The target was bacterial UDP-N-acetylglucosamine kinase.

Target sequence: MPQLYLLGGPNGAGKTTSAYALLRSELSAIEFVNADIIAARLNPAHPESVAFRAGRMMLERLEQLILYGSDFIFESTLASRSFARLLLRCRERAYFVNLLYFWLDSPELAVSRVANRVRSGGHFVAPEDVRRRYDRSIANLRELYIPLADSWRVYDNSCETARKLAEGNRTDSITIYDQQGWQSLTGAEDV

Starting minibinder sequence: MSFIEFLSLFFDDDELEKIAEKAGINFDELFDSDDSEKVVIKIIKVLAENLDDDQIEDLSKFI

Backbone model:
Amino acid sequence: MPQLYLLGGPNGAGKTTSAYALLRSELSAIEFVNADIIAARLNPAHPESVAFRAGRMMLERLEQLILYGSDFIFESTLASRSFARLLLRCRERAYFVNLLYFWLDSPELAVSRVANRVRSGGHFVAPEDVRRRYDRSIANLRELYIPLADSWRVYDNSCETARKLAEGNRTDSITIYDQQGWQSLTGAEDV
Amino acid sequence: MSFIEFLSLFFDDDELEKIAEKAGINFDELFDSDDSEKVVIKIIKVLAENLDDDQIEDLSKFI
């Protein structure tokens, strides 16, 4: 059964680093498809100048992987609903969709993490974009991406070590490890 | 290859809503599957005001 690993979370959440730290044996042999990596290979001095070309190349590679039923890793803030269409195409091809979401307990923490990353040579994202995408990502996670996943795990990455908040699968089997964190993320009222 | 999935590499839902409004397109229509050539052209016209020739050429591949 082909495997998709969707790494989600706000800018600065440390999605890729934390996923490999938690699941190294599972992920190390799987192709990571990422437009920023493609852009940096095409033009290391000015990757922004080839961002659209890299994005097209990324989507072309994803279509090839889905056609052949190959495992892959895809990373997104999930601040757009459009990747639900990608998940649906994968499920039509009998993919098992693994969602790994890396949460930060405030948008201000996300802004701070991005600023530190930029100082170390990382990708710049404006603070207002980080805040907007933080909110949209959480809303889309709840309303769209969790329902589409075959298996999902949400981690609190606000501290140095990622801590599992909750997990579930396509049946309504939810395990909550941090009730307060989960309520903060979902906005759910107490029962 | 879906045009809306491509745009979503660079724009979030709130940004796409503003782009759609400026293009005279219903935002929900973008996600209901029909990447019609007419819709693609309208969006490219909105974006092209701030793009160079190479970027416009990359977008034109979706027509």
């Amino acid at each position: 059964m082909p495997q998709l690993y969707l790494l989600g979370g706000p800018n600065g959440a440390g999605k890729t680093t934390s996923a490999y730290a938690l699941l190294r044996s599972e992920l190390s042999a799987i192709e990571f498809v990422n437009a920023d990596i493609i852009a940096a290979r095409l033009n290391p001095a000015h990757p922004e100048s080839v961002a659209f070309r890299a994005g097209r190349m990324m989507l072309e590679r994803l279509e090839q992987l889905i056609l052949y039923g190959s495992d892959f890793i895809f990373e997104s803030t999930l601040a757009s609903r459009s990747f639900a269409r990608l998940l649906l195409r994968c499920r039509e091809r009998a993919y098992f969709v693994n969602l790994l979401y890396f949460w930060l307990d405030s948008p201000e923490l996300a802004v701070s993490r991005v600023a530190n990353r930029v100082r170390s040579g990382g990708h710049f994202v404006a603070p207002e974009d980080v805040r907007r995408r933080y909110d949209r990502s959480i809303a889309n996670l709840r309303e769209l991406y969790i329902p589409l996943a075959d298996s999902w795990r949400v981690y609190d990455n606000s501290c140095e070590t990622a801590r599992k908040l909750a997990e579930g699968n396509r049946t309504d089997s939810i395990t909550i490890y941090d009730q307060q964190g989960w309520q903060s993320l979902t906005g759910a009222e107490d029962v | 290859m879906s045009f809306i999935e491509f745009l979503s590499l660079f724009f979030d839902d709130d940004e796409l809503e503003k782009i759609a409004e400026k293009a005279g397109i219903n935002f929900d229509e973008l996600f209901d599957s029909d990447d019609s050539e007419k819709v693609v052209i309208k969006i490219i016209k909105v974006l092209a005001e701030n793009l160079d020739d190479d970027q416009i050429e990359d977008l034109s591949k979706f027509i």

All structures and binding outcomes described here were computed, and none was measured.

The first candidate carried the swaps S8F, D13Q, Q55M and K61W. Binder Ser8 had hydrogen-bonded to target Ser80 and Ser82, and binder Asp13 to target Ala79, Ser80, Arg81 and Asn140. The binder's Gln55 and Lys61 had rested on target Phe52 and Arg56, respectively. The candidate was predicted to bind far worse than the start and could not be placed reliably on the target. Larger side chains at positions 8 and 13 may have disrupted the hydrogen bonds, although no swap was isolated.

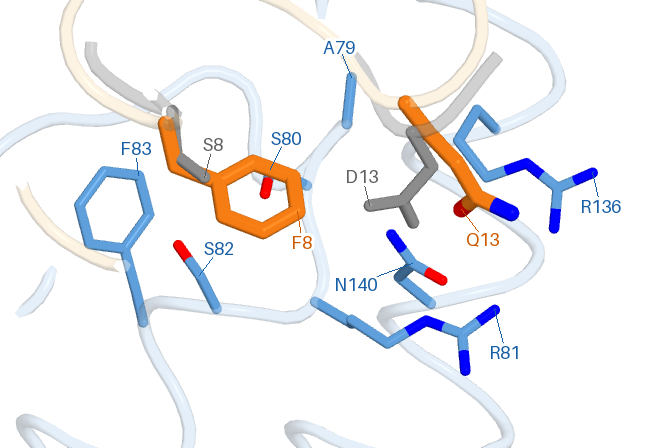
D13Q and S8F laid onto the earlier pose, with old side chains gray, new ones orange and target residues, including Ser80, Ser82 and Asn140, blue. These views use one predicted model apiece and draw its polar contacts as dashes; only those that persist from model to model count as bonds in the text.

M1Y and S8H came next, replacing the methionine that lay against target Leu59 and Glu60 and the same hydrogen-bonding serine. The modelled interaction got weaker. Binder Tyr1 reached target Glu63 and binder His8 still bonded to target Ser82, but binder Asp13 lost its hydrogen bonds to target Ala79 and Ser80. A ring at position 8 may have pushed the binder away from this target loop.

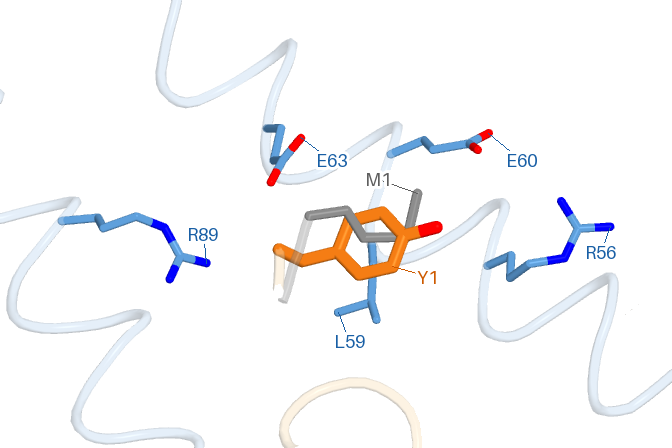
M1Y beside target Leu59, Glu60 and Glu63.

E15L removed a glutamate that formed salt bridges with target Arg132 and Arg133, while F31Y altered a ring lying on target Arg81 and Ser82. The predicted effect was neutral, and the start was retained. Binder Tyr31 added contact with target Arg85, but the glutamate's salt bridges disappeared, as did one between binder Asp28 and target Arg81. Gains and losses may have cancelled.

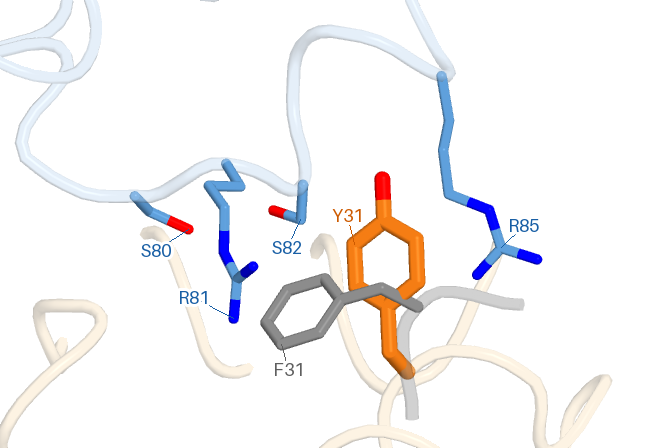
F31Y with target Arg81, Ser82 and Arg85.

Another candidate paired D13G, at the aspartate bonded to the target's Ala79 loop and Asn140, with L51V, at a leucine touching target Phe52. It underperformed the start by a wide margin in silico. Binder Val51 preserved the leucine's contact, whereas Gly13 only grazed target Ala79 and Arg136, and salt bridges to target Arg81 and Arg132 were lost elsewhere. Removal of the aspartate's hydrogen bonds was the likelier cause.

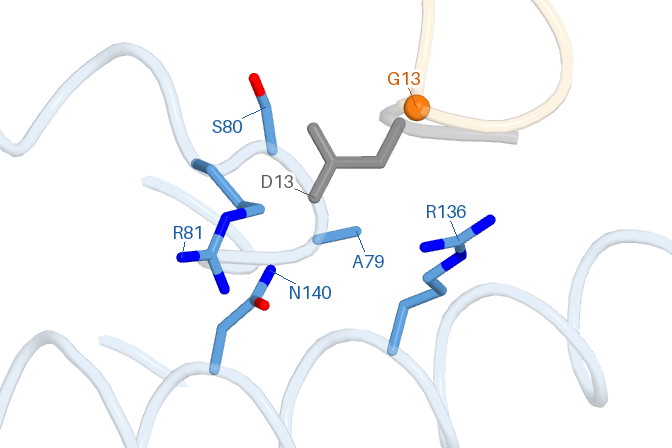
D13G with target Ala79, Ser80, Arg136 and Asn140.

M1E and L59H changed two hydrophobic binder residues, the first contacting target Leu59 and Glu60 and the second target Phe52. The pair was predicted to destabilize the complex. Binder Glu1 sat near the like charge of target Glu60, while target Phe52 scarcely met the histidine and lost its packing with binder Leu51, Gln55 and Asp58. Either repulsion or poorer burial of that ring could have been responsible.

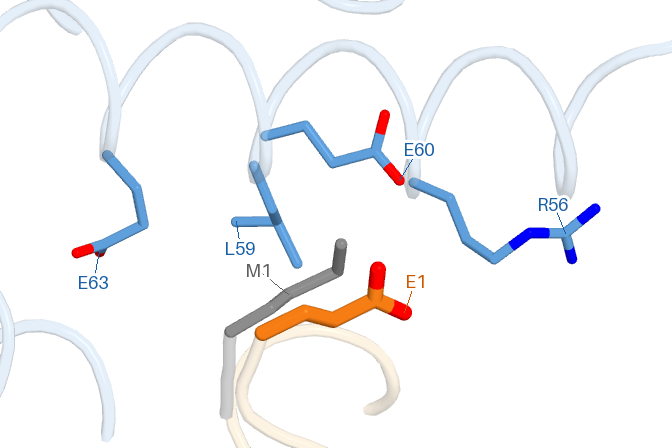
M1E near target Leu59, Glu60 and Glu63.

S8G removed the side chain beside target Ser80 and Ser82, and F10Y added a hydroxyl to the ring against target Ala51 and Phe52. This candidate was predicted to bind better and became the best design so far, so both swaps were carried forward. Binder Tyr10 kept the packing and hydrogen-bonded to the backbone of target Ala51 and Gly55. Gly8 made little contact, but binder Ile4 and Glu5 gained hydrogen bonds to target Ser82 and Leu86, respectively. The hydroxyl, a closer seating of the first helix, or both may have helped.

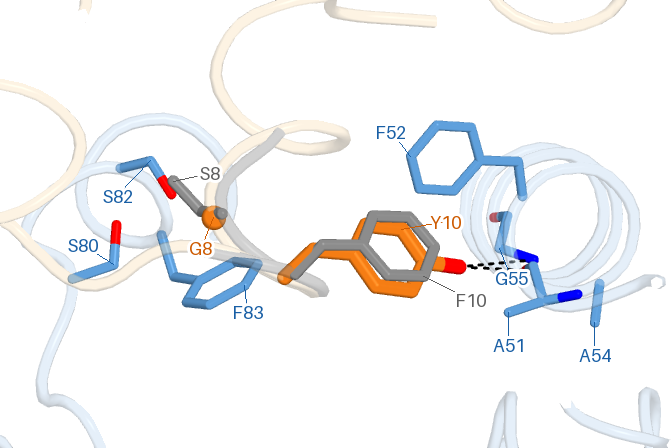
F10Y and S8G with target Ala51, Phe52, Gly55 and Ser82.

On this background, I4K, E5V, F6H and E15R were introduced together. Binder Ile4 had touched target Arg85, the two glutamates had paired with target Arg89, Arg132 and Arg133, and binder Phe6 had lain across target Phe52, Gly55, Arg56 and Leu59. The predicted effect was strongly negative. The binder shifted, leaving its His6 against target Ala29, Ile30 and Asp71 and its Arg15 without a steady partner. Added positive charge probably suited this arginine-rich site poorly, compounding the loss of hydrophobic packing.

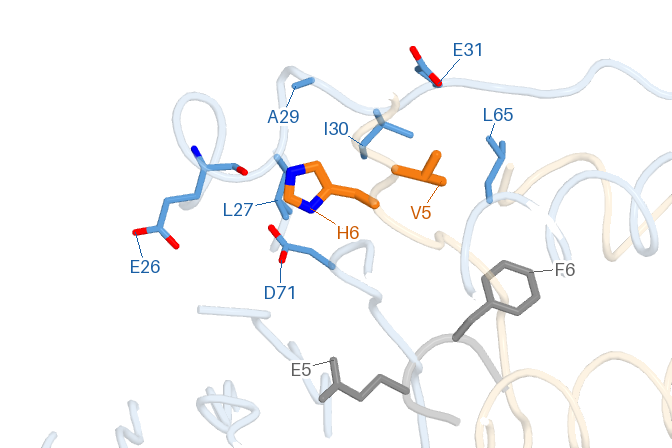
F6H and E5V, with the old binder laid onto the new pose, near target Ala29, Ile30, Glu31 and Asp71.

L9I changed a leucine nestled among target Gly55, Met58, Leu59, Phe74 and Phe83, and F27Y a ring against target Arg81. Predicted binding was essentially unchanged, and neither swap was adopted. Binder Ile9 kept all those partners except Phe74, and Tyr27 still met the arginine, suggesting that both sites tolerated close analogues.

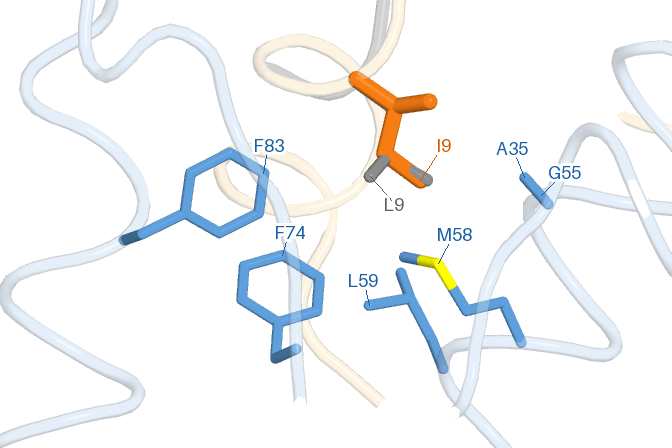
L9I among target Met58, Leu59, Phe74 and Phe83.

E5A and F6V shortened two residues of the binder's first helix. Glu5 had touched target Leu59 and Leu86 and paired with target Arg89, while Phe6 had covered the target helix from Phe52 to Leu59. The candidate underperformed the best design so far in silico. Binder Ala5 touched only target Leu59, which lost contact with binder Met1 and Leu9, and Val6 no longer reached target Arg56. Thinner packing and the missing salt bridge were plausible causes.

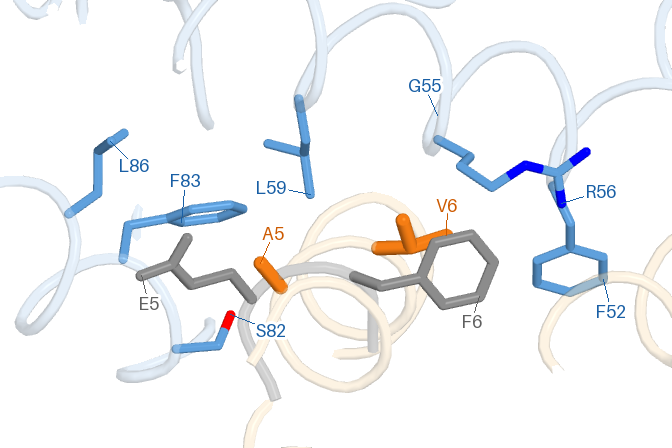
E5A and F6V with target Phe52, Arg56, Leu59 and Leu86.

L9F and F27W enlarged the residues facing the hydrophobic patch around target Met58 and the side chain of target Arg81. The resulting design was predicted to bind worse. Binder Phe9 retained only target Met58 and Phe83, and Trp27 hardly reached the arginine. Larger rings thus made less contact, perhaps because their shapes fitted poorly.

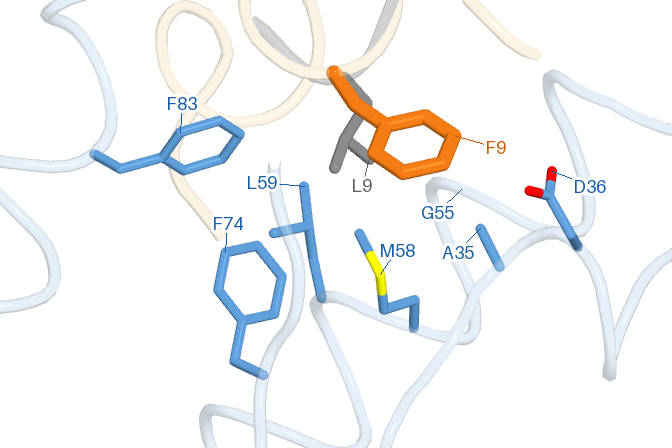
L9F among target Met58, Leu59, Phe74 and Phe83.

The next candidate combined E5K, L9R, D35F and D58L. Binder Glu5, Asp35 and Asp58 had formed salt bridges with target Arg89, Arg85 and Arg56, respectively, and binder Leu9 had occupied the hydrophobic patch. The modelled interaction got much weaker, and no dependable binding arrangement emerged. Removing the arginines' partners while placing a charge in a nonpolar site probably accounted for this, though the contributions could not be separated.

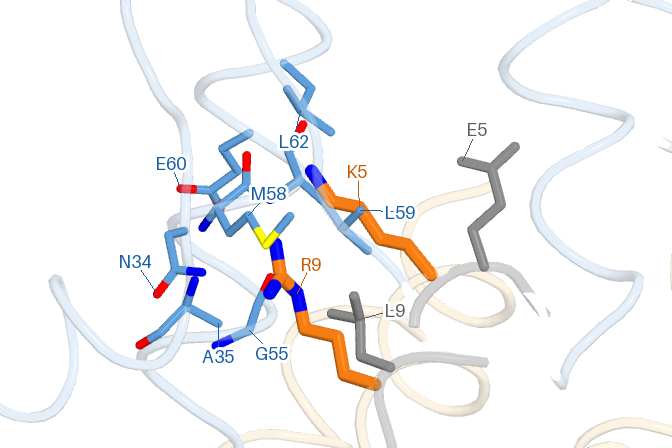
E5K and L9R laid onto the earlier pose, near target Gly55, Met58, Leu59 and Glu60.

D32N and N50T affected binder residues with no persistent hold on the target. The candidate matched the best design so far in silico and was set aside. Binder Asn32 merely brushed target Arg85 and Thr50 still had no stable partner, consistent with both positions being peripheral.

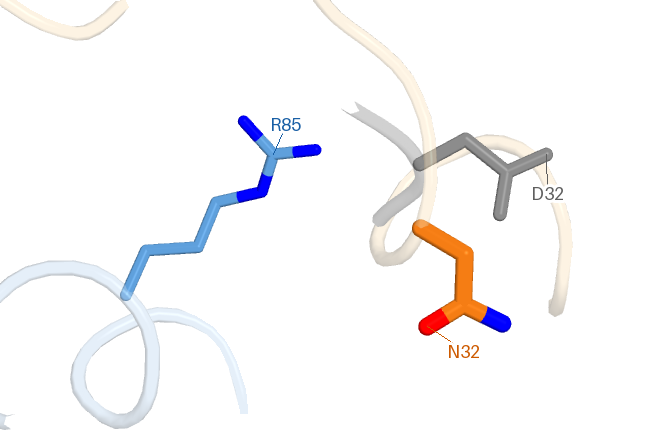
D32N near target Arg85.

D12V, E15S, S33E and F62I followed. Binder Asp12 and Glu15 had each paired with target Arg132 and Arg133, the backbone of binder Ser33 had bonded to target Arg85, and binder Phe62 had leaned on target Arg56. These swaps were predicted to destabilize the complex severely, leaving the binder's position uncertain. Because an earlier candidate had tolerated losing Glu15, the loss of Asp12, or of both acids together, was a likely cause, although the other swaps could have contributed.

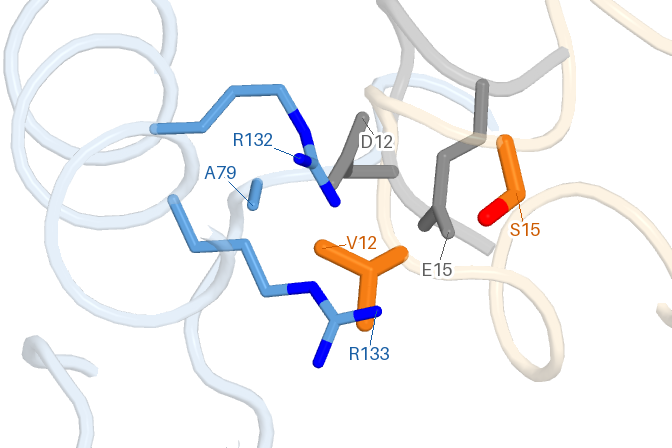
D12V and E15S laid onto the earlier pose, beside target Ala79, Arg132 and Arg133.

In another candidate, E15Q, F27Y, V40I and D58E were combined. Binder Glu15 had bridged to target Arg132 and Arg133, Phe27 had touched target Arg81, Val40 had lacked a steady partner, and Asp58 had paired with target Arg56. The modelled interaction stayed about as strong, and nothing was carried forward. Binder Glu58 added a salt bridge to target Arg53, while Gln15 traded its bridges for a hydrogen bond to target Arg133, possibly an even exchange.

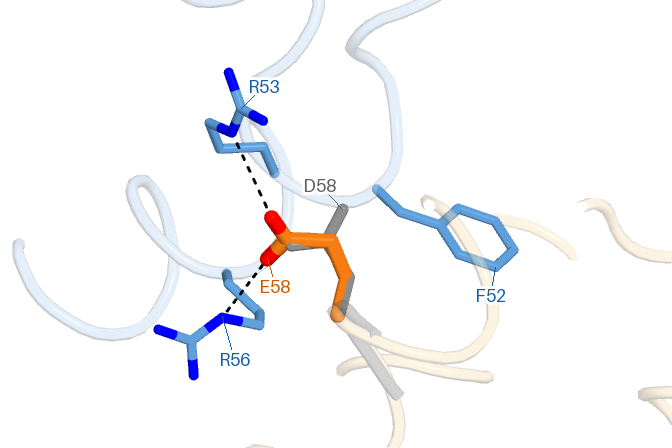
D58E with target Phe52, Arg53 and Arg56.

L16S replaced a leucine that only skimmed target Ser80, and D32Q an aspartate without lasting target contact. Predicted binding hardly moved, and the swaps were dropped. Binder Ser16 had no regular partner and Gln32 just reached target Arg85, so apparently little was at stake.

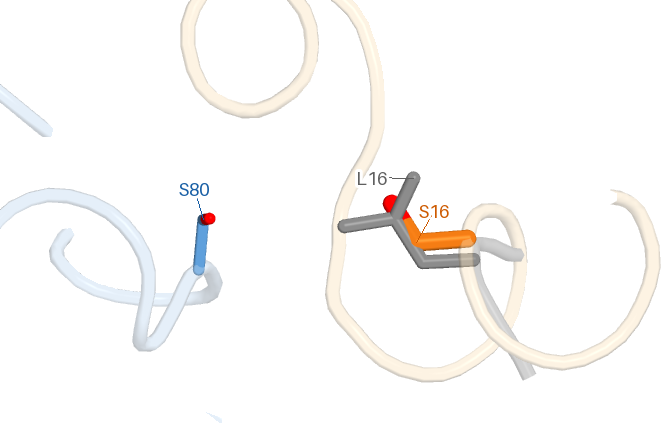
L16S near target Ser80.

E5A, L9I, D28E and F31Y were then tried together. Binder Glu5 and Asp28 had paired with target Arg89 and Arg81, respectively, Leu9 had filled the hydrophobic patch, and Phe31 had lain on target Arg81 and Ser82. The net predicted effect was negligible, leaving the best design so far in place. Both salt bridges vanished, but the backbone of binder Tyr31 bonded to target Arg85, and binder Ala5 and Tyr10 gained packing on target Phe83 and Gly55, respectively, which may have compensated.

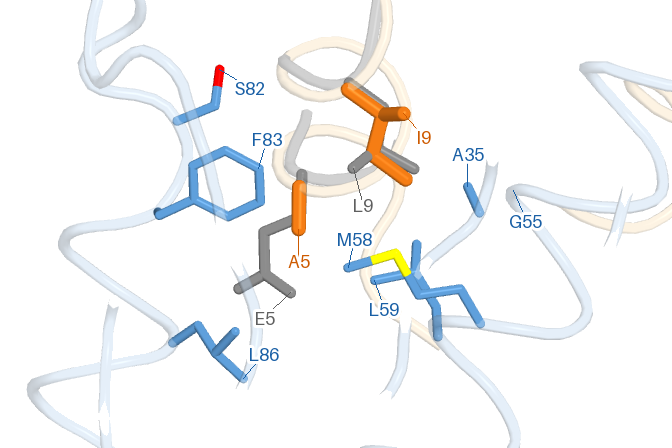
L9I and E5A with target Met58, Leu59, Phe83 and Leu86.

E5A and F6V, at the residues that shared contact with target Leu59, returned alongside D53E and I63L, at positions with no steady target partner. This candidate was predicted to bind about as well as the best design so far and was not adopted. The shortened side chains again lost target Arg89 and Arg56, while binder Glu53 and Leu63 formed nothing lasting. The contacts did not explain why it fared better than E5A and F6V alone.

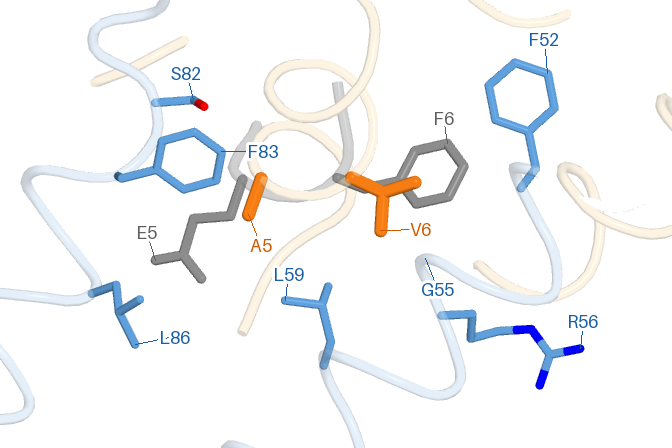
E5A and F6V beside target Gly55, Arg56, Leu59 and Leu86.

L9I, F27Y and F31Y were combined with D58Q. Binder Leu9 had sat in the hydrophobic patch, both phenylalanines had touched target Arg81, and Asp58 had contacted target Phe52 and Arg53 while pairing with target Arg56. The candidate outperformed the best design so far in silico and replaced it. Binder Ile9 and Tyr27 largely preserved the packing, and Tyr31 hydrogen-bonded to the backbone of target Arg81 and, through its own backbone, to target Arg85. Binder Gln58 exchanged the salt bridge for packing and a hydrogen bond with target Arg56. These bonds may have supplied the gain. The first three swaps had appeared in neutral candidates, but never all together, so D58Q could not be credited alone.

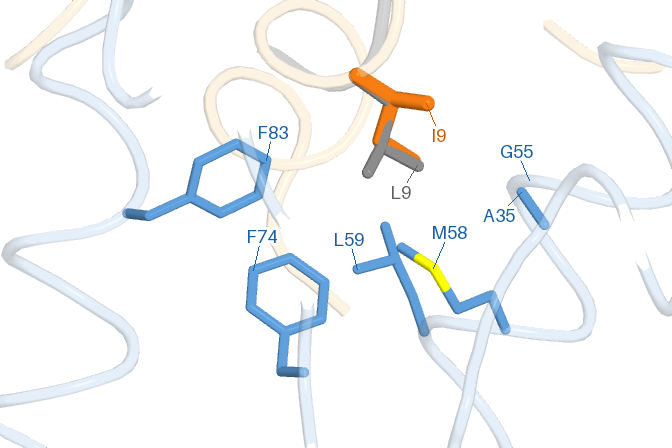
L9I with target Gly55, Met58, Leu59 and Phe83.

That candidate was the best design overall, with a confidently modelled interface and better predicted binding than the start. It carried S8G, L9I, F10Y, F27Y, F31Y and D58Q.

Final sequence: MSFIEFLGIYFDDDELEKIAEKAGINYDELYDSDDSEKVVIKIIKVLAENLDDDQIEQLSKFI

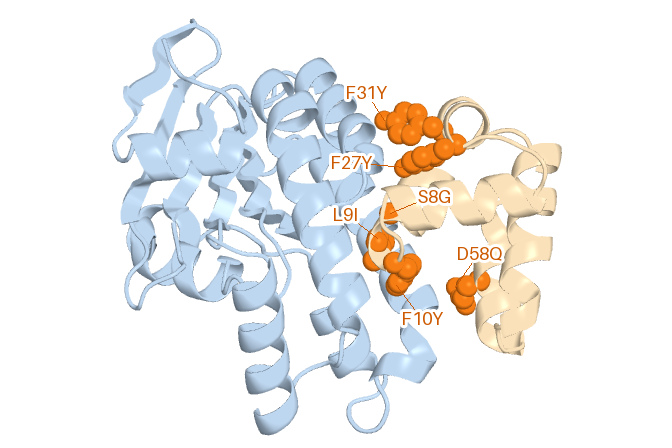
The whole final complex, with the target pale blue, the binder pale orange and side chains that differ from the start as orange spheres.

Taken together, the predictions favored a binder with a closely fitted hydrophobic center and acidic partners for the target's arginines. In the center, they favored Phe6 along the target helix bearing Gly55 and Leu59, leucine or isoleucine at position 9 against target Met58 and Phe83, and binder Leu51 and Leu59 around target Phe52. Glycine at position 8 together with tyrosine at 10 was preferred, as was the combination containing Tyr31 and Gln58, in which both residues joined packing to hydrogen bonding. Among the binder's acids, Asp13 at the target's Ala79 loop and Asp12 beside target Arg132 and Arg133 appeared most worth keeping, whereas the charges at positions 5, 15 and 58 were dispensable in some combinations.

Because swaps always came in groups, these preferences remained inferences. Within that limit, the predictions favored avoiding rings at binder positions 8 and 9, tryptophan at 27, an acid at position 1 beside target Glu60, added positive charge facing the arginines, and the loss of both acids at positions 12 and 15.